# Mutational analysis of a nanobody designed against a bacterial adenylyltransferase

The target is a probable nicotinate-nucleotide adenylyltransferase from an Actinomycetes bacterium.

Target sequence: MHVQVRGHRRRPHARLSVTSRGLLGGTFNPPHVGHLALARAALAGLGLDSVALVPVRTPPHKPLPDDPGPELRLELCRLAVRDEPGIGVLDLEIARPGPSYTVDTLRTLHECDPSDELTFIVGADVAAGLHDWREPREVLRLARLAVVGRGGIGDSQLRERLTDLHDGTRIIFFEMTAIDVSSTLVRERIAAGSGAVGLMPEAVAARVSELDLYRDGDA

Starting nanobody sequence: QVQLQQSGGGLVQAGGSLRLSCAASGRNFSLRNFGWFRQAPGKEREFVGGIIGAVGTITYADSVRGRFTISRDDAKATVYLQMNSLKPEDTAVYYCATRSPWDTDWDYPDNIIWGQGTQVTVSS

Structure prediction before any mutation:
Amino acid sequence: MHVQVRGHRRRPHARLSVTSRGLLGGTFNPPHVGHLALARAALAGLGLDSVALVPVRTPPHKPLPDDPGPELRLELCRLAVRDEPGIGVLDLEIARPGPSYTVDTLRTLHECDPSDELTFIVGADVAAGLHDWREPREVLRLARLAVVGRGGIGDSQLRERLTDLHDGTRIIFFEMTAIDVSSTLVRERIAAGSGAVGLMPEAVAARVSELDLYRDGDA
Amino acid sequence: QVQLQQSGGGLVQAGGSLRLSCAASGRNFSLRNFGWFRQAPGKEREFVGGIIGAVGTITYADSVRGRFTISRDDAKATVYLQMNSLKPEDTAVYYCATRSPWDTDWDYPDNIIWGQGTQVTVSS
């Protein structure tokens, strides 16, 4: 990654009065346009100062298919966001050993800067399992949970299922135009030789091709 | 607030070596992004190299690649710049800089915390 000082630029959302930080956790195997669309929607829709992709080292619940390794997934994340104002990458989960639990990440970030307001961004399917997370009440004490919903009865049912975990202010819902891309789809397209043009940011696609990633996968 | 205290530097003959140190105060040193920059007389401050995040991914400007090495010691909360094979054009004031882990793009000057600067002079 090249870090360049260009000088003379201001961040586009400096008008916010509080440093409000979003986290988008995931495996990013690979990162794709759906991840960026979600990060952008959260950045704008929730009024955040920044959003960071937070790649896991080891997901707590299942092994990663066709994994090029946490260091490569981190590199791909950095390539994905290099031209994205307000969107970055945090590597703290990759740097620590063992399964990646969200409560540990939030605790570490809270200790780093207690004045930051943290928002953890998830899809509805991931949020539906919140009771099974490690220390889910502590997660909600350390951060808001922002759930990307599609509106309607599904969001209302999920909100009702989670009622015992929050005080009415810690789980919020927001909407975005659906992007029908997943890392599984990307890997399947590459393995089948069908190409994945337009499913990954250009820099990610170029690096995946250069390293011949995901070509032999069972995905 | 994080403060940076630099040490090292000085006068050296071309082909020589120096090591600069940058000690950081504050919590969670290893999460932060650090950069080394330099400013020659009459020139703009330019990036030399950086060490990013807790993994410690290192990058270098092309002009110093292979000659300079960045490292850090988390226990001492210190980042180092080892400069070898020094040339007269490396003469500059060298600055360490840090940003929060959220801010990896050095193009945004808000929230960059700078060290006080250390003169390096390479004589021919």

All structures are predicted, and every effect on binding is judged from the modelled interface rather than measured.

## Round 1: I52Y

Ile52, in the binder's CDR2, only grazes target Arg78 and Asp91. I52Y is predicted to be tolerated, and the starting design remains the current lead. Tyr52 makes equally marginal contact. The pose shifts, and new CDR3 packing may offset losses that include the salt bridge from binder Asp103 to target Arg21.

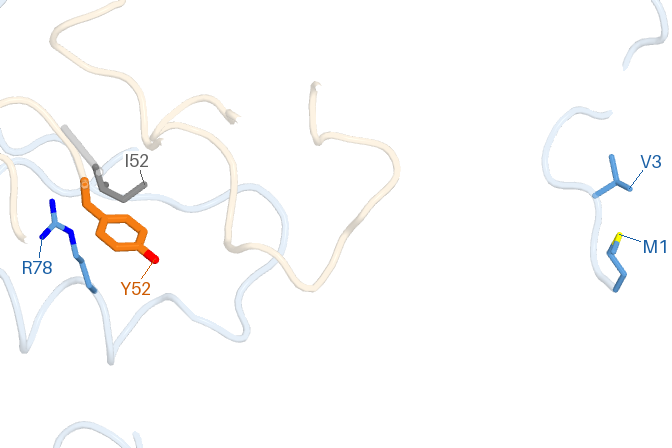
I52Y, with the old side chain in gray, the new one in orange, and target Met1, Val3 and Arg78 in blue. Dashes in these pictures mark polar contacts in a single prediction; the text counts only contacts that most of the models share.

## Round 2: I52L

I52L replaces the same loosely engaged isoleucine with its isomer. The mutation is computed to be favorable and is carried forward. Leu52 rests against target Arg78, perhaps because its branching better fits the arginine's aliphatic stem. The pose shifts, bringing binder Tyr108 onto target Pro85, while binder Asp103 again loses its salt bridge.

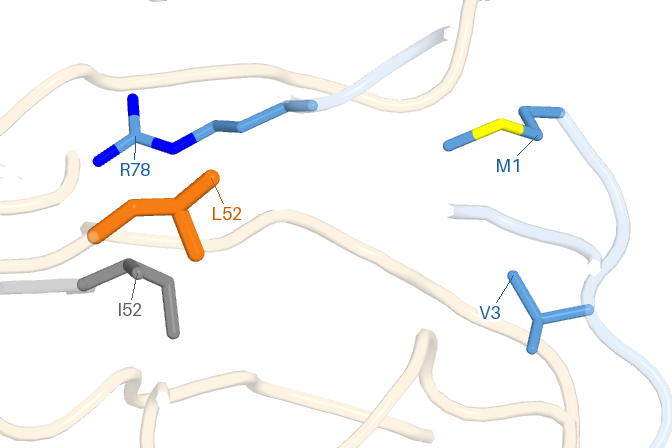
I52L, shown with target Met1, Val3 and Arg78.

## Round 3: L52Y/A54I

In the current lead, Leu52 contacts target Arg78, and the backbone of binder Ala54 hydrogen-bonds to target Asp91. L52Y/A54I is predicted to be advantageous, and both mutations are kept. Both contacts persist, and Ile54 also reaches target Leu92 and Ala95. Covering this nonpolar helical surface plausibly outweighs lost polar links to target Arg78 and Arg6, although neither mutation is tested alone in this background.

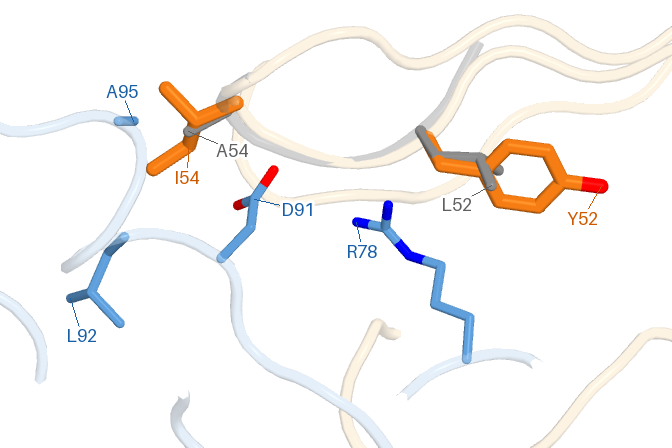
L52Y/A54I, shown with target Arg78, Asp91, Leu92 and Ala95.

## Round 4: D105N

D105N neutralizes a CDR3 aspartate that lies against target Arg82 and forms a salt bridge with it. The change is computed to be unfavorable. Asn105 instead hydrogen-bonds to that arginine's backbone, probably a poor substitute for the charge pair. Binder Pro101 also loses its backbone hydrogen bond with target Val89.

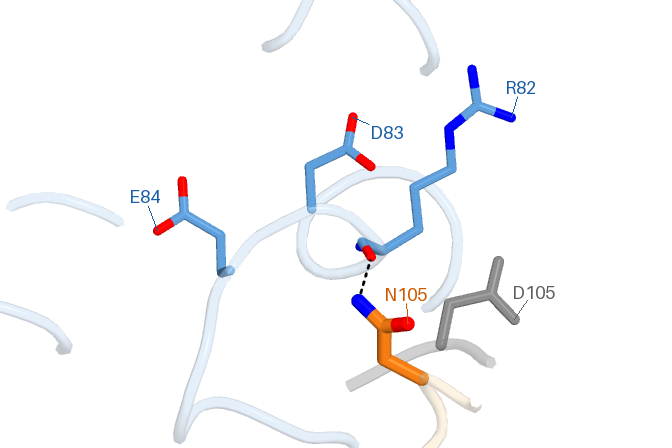
D105N, shown with target Arg82, Asp83 and Glu84.

## Round 5: V55I

Binder Val55 sits against target Leu74, Asp91, Ile94 and Ala95, and its backbone bonds to the aspartate. Lengthening it through V55I is predicted to be damaging. Ile55 keeps these contacts except for Leu74, suggesting that this largely hydrophobic patch fits valine's shape more closely.

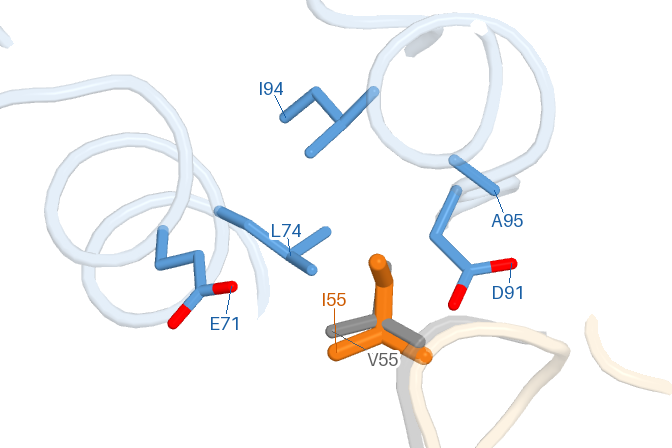
V55I, shown with target Leu74, Asp91, Ile94 and Ala95.

## Round 6: T57W

T57W enlarges a CDR2 threonine that only brushes target Leu74 and Arg78 in the current lead. It is computed to be strongly unfavorable. No reliable pose emerges, so new contacts cannot be assigned; the indole may be too bulky to sit beside this target helix.

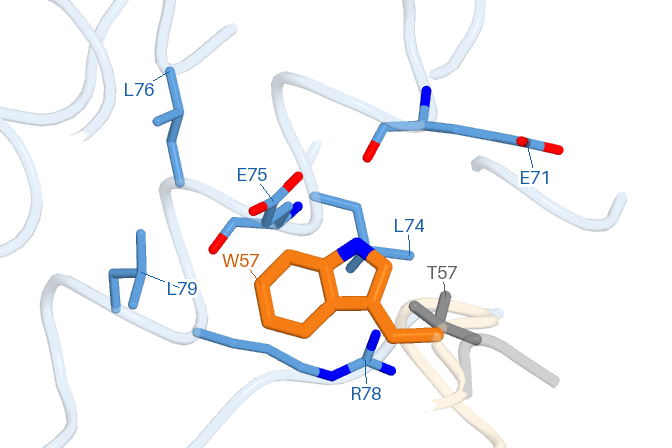
T57W overlaid on the earlier pose, with target Leu74, Glu75 and Arg78.

## Round 7: L31G/Y52D

L31G/Y52D alters CDR1 Leu31, which contacts target Cys112, and CDR2 Tyr52, which contacts target Arg78. The pair is predicted to be severely damaging, and the binder cannot be placed with confidence. Lost packing is a plausible cause, despite aspartate's potential attraction to arginine, but the two effects cannot be separated.

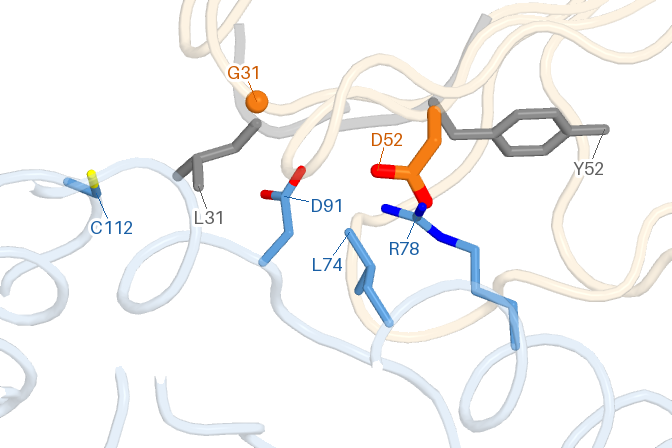
L31G/Y52D overlaid on the earlier pose, with target Leu74, Arg78, Asp91 and Cys112.

## Round 8: T104Q

Binder Thr104 hydrogen-bonds to the target backbone at Val81 and Arg82 and touches target Glu84 and Pro85. T104Q is computed to be unfavorable. Gln104 bonds to target Arg78 instead, and the shifted pose costs neighboring CDR3 packing against target Arg82 and Asp83. Threonine's short reach probably suits the end of this helix better.

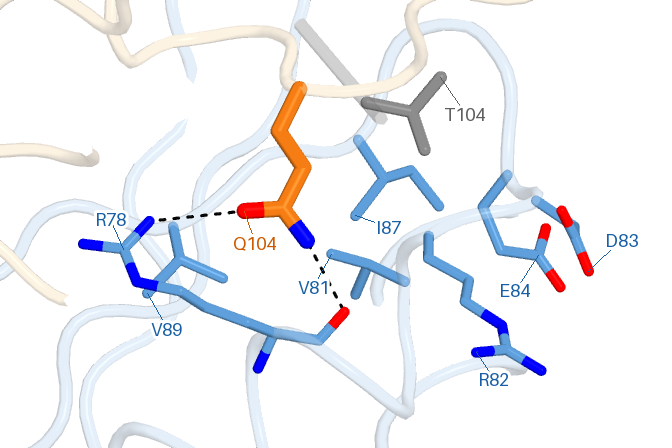
T104Q, shown with target Arg78, Val81, Arg82 and Glu84.

## Round 9: R27Y/G53R

Binder Arg27 hydrogen-bonds to the backbone of target Cys112, while binder Gly53 lightly touches target Arg78 and Asp91. Together, R27Y/G53R is predicted to be highly damaging and yields no dependable pose. The CDR1 bond may be lost, or the new arginine may crowd the interface and repel target Arg78.

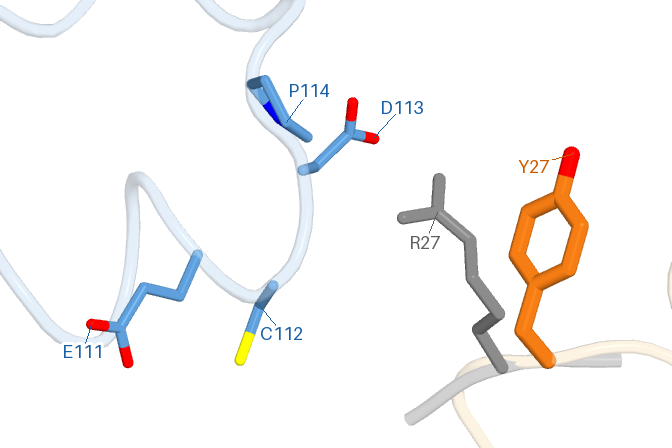
R27Y in the double mutant, overlaid on the earlier pose, with target Glu111, Cys112 and Asp113.

## Round 10: W102Y

W102Y shrinks the CDR3 tryptophan nestled among target Arg21, Leu23, Ala52, Leu90 and Leu109. The substitution is computed to be unfavorable. The pose shifts, and Tyr102 retains these partners except Leu109, suggesting that the smaller, more polar ring fills this mostly hydrophobic site less well.

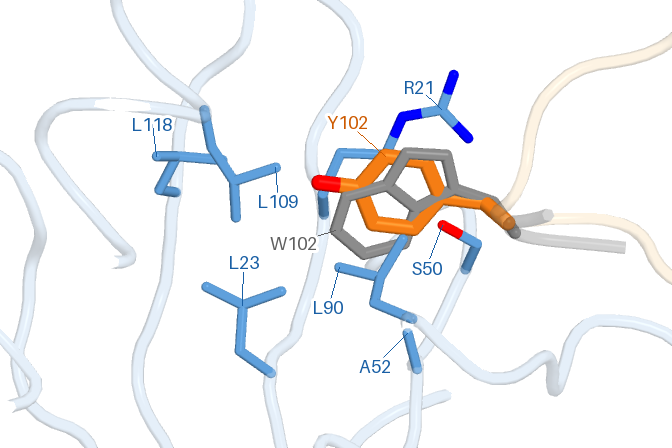
W102Y, shown with target Arg21, Leu23, Ala52, Leu90 and Leu109.

## Round 11: R27K/L31V

R27K/L31V makes conservative changes to two CDR1 residues that engage target Cys112, by hydrogen bonding and packing respectively. The combination is predicted to be strongly damaging. The binder adopts a different pose, with Lys27 against target Glu111 and Val31 scarcely reaching target Thr108. Preserving charge and hydrophobicity thus appears insufficient when the side chains are shortened together.

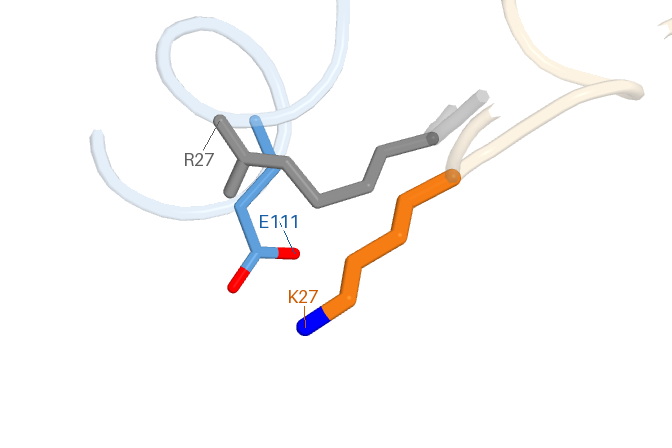
R27K, with the earlier binder overlaid on the new pose beside target Glu111.

## Round 12: N28Y/Y52F

Binder Asn28 touches target Cys112 and hydrogen-bonds to its backbone, while binder Tyr52 lies against target Arg78. N28Y/Y52F is computed to be highly unfavorable. Tyr28 bonds to the backbone of target Glu111 instead, and Phe52 only skims target Arg78 and Asp91. The pose shifts and CDR3 loses its backbone bond with target Val89, so either mutation may disturb distant contacts.

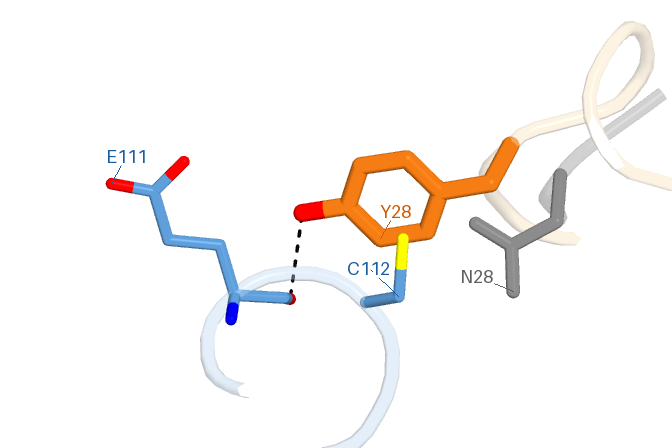
N28Y, shown with target Glu111 and Cys112.

## Round 13: P101Q/D110A

P101Q/D110A changes two CDR3 residues. Pro101 pairs backbone to backbone with target Val89 and touches target Leu90, whereas Asp110 has no persistent partner. Predicted to be advantageous, this variant becomes the current lead. Gln101 preserves those contacts and adds hydrogen bonds to the side chain and backbone of target Asp91, while binder Thr57 regains a bond to target Arg78. This polar network is the likely benefit, although Ala110, still without steady contact, could contribute indirectly.

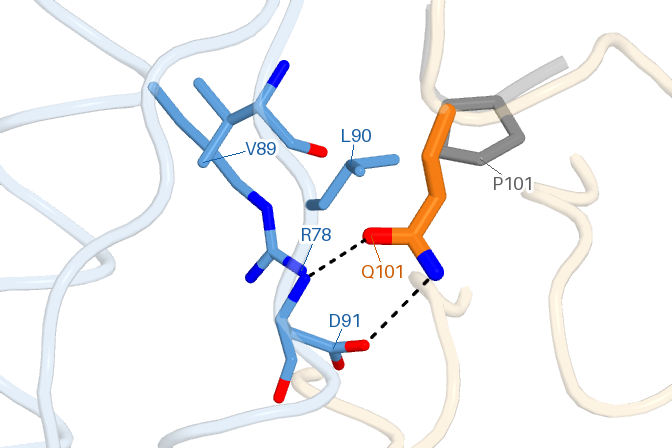
P101Q, shown with target Arg78, Val89, Leu90 and Asp91.

## Round 14: L31F/D105N

In the current lead, Leu31 contacts target Cys112, and Asp105 rests against target Arg82, now without a salt bridge. L31F/D105N is predicted to be tolerated but is not retained. Phe31 adds contact with target Thr108, while Asn105 largely disengages. These effects may cancel, or the charge may matter less than in round 4 because there is no bridge to lose.

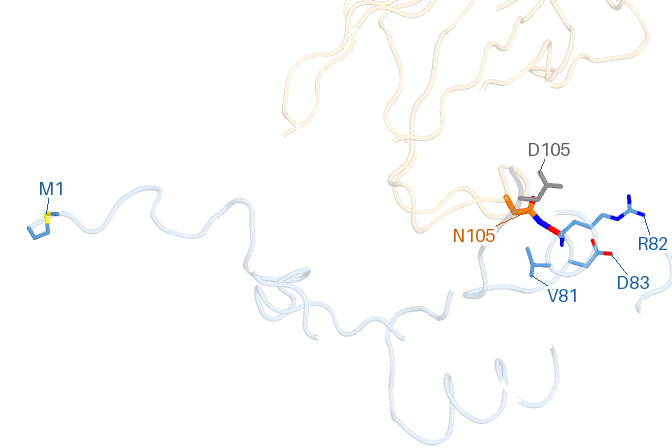
D105N, shown with target Val81, Arg82 and Asp83.

## Round 15: Y52F/G56W

Y52F/G56W removes the hydroxyl from binder Tyr52, which contacts target Arg78, and enlarges binder Gly56, which grazes target Asp91. The pair is computed to be strongly unfavorable, with no trustworthy pose. Tryptophan may distort CDR2 where glycine allows a tight turn, but Y52F also occurs in round 12 and cannot be excluded as a cause.

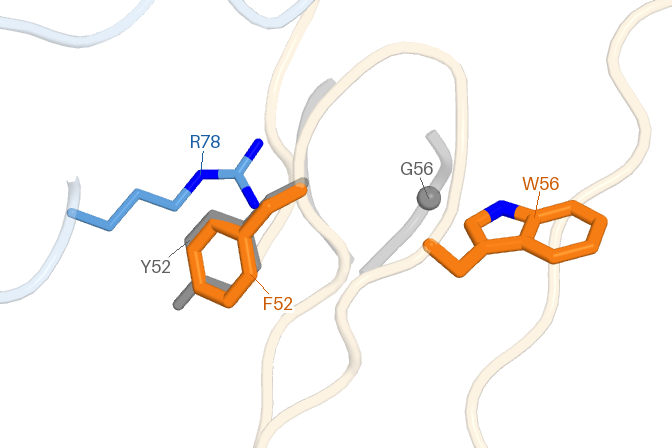
Y52F/G56W overlaid on the earlier pose, with target Arg78.

## Final design and interface preferences

The best design comes from round 13 and carries I52Y/A54I/P101Q/D110A. Its interface is modelled with confidence and is computed to be far more favorable than the starting one.

Final sequence: QVQLQQSGGGLVQAGGSLRLSCAASGRNFSLRNFGWFRQAPGKEREFVGGIYGIVGTITYADSVRGRFTISRDDAKATVYLQMNSLKPEDTAVYYCATRSQWDTDWDYPANIIWGQGTQVTVSS

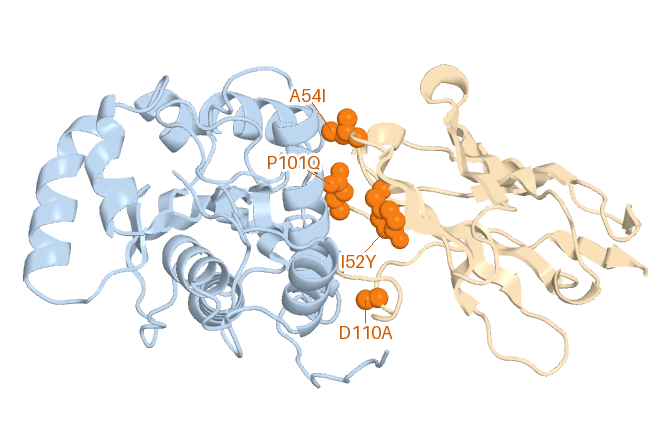
The final complex, with the target in pale blue, the binder in pale orange, and side chains that differ from the start as orange spheres.

The predictions favor a binder that surrounds target Asp91 with hydrogen bonds and covers the nonpolar surfaces nearby. In CDR2, Ile54 and Val55 bond to that aspartate through their backbones while their branched side chains cover target Leu74, Leu92, Ile94 and Ala95. Target Arg78 is met by tyrosine or leucine at binder position 52 and a small hydroxyl side chain at 57.

In CDR3, the favored arrangement has a hydrogen-bonding glutamine at 101, a large hydrophobic tryptophan at 102 and a short polar threonine at 104. Aspartate is preferred at 105 when it can pair with target Arg82. In CDR1, Arg27, Asn28 and a leucine-sized or larger hydrophobe at 31 engage target Cys112.

The predictions argue against extra bulk at binder positions 55 and 57, a smaller ring at 102 and a longer side chain at 104. Shortening the CDR1 side chains, enlarging Asn28, placing Phe or Asp at 52, and replacing Gly53 or Gly56 with large residues also look risky, although that evidence comes only from paired mutations.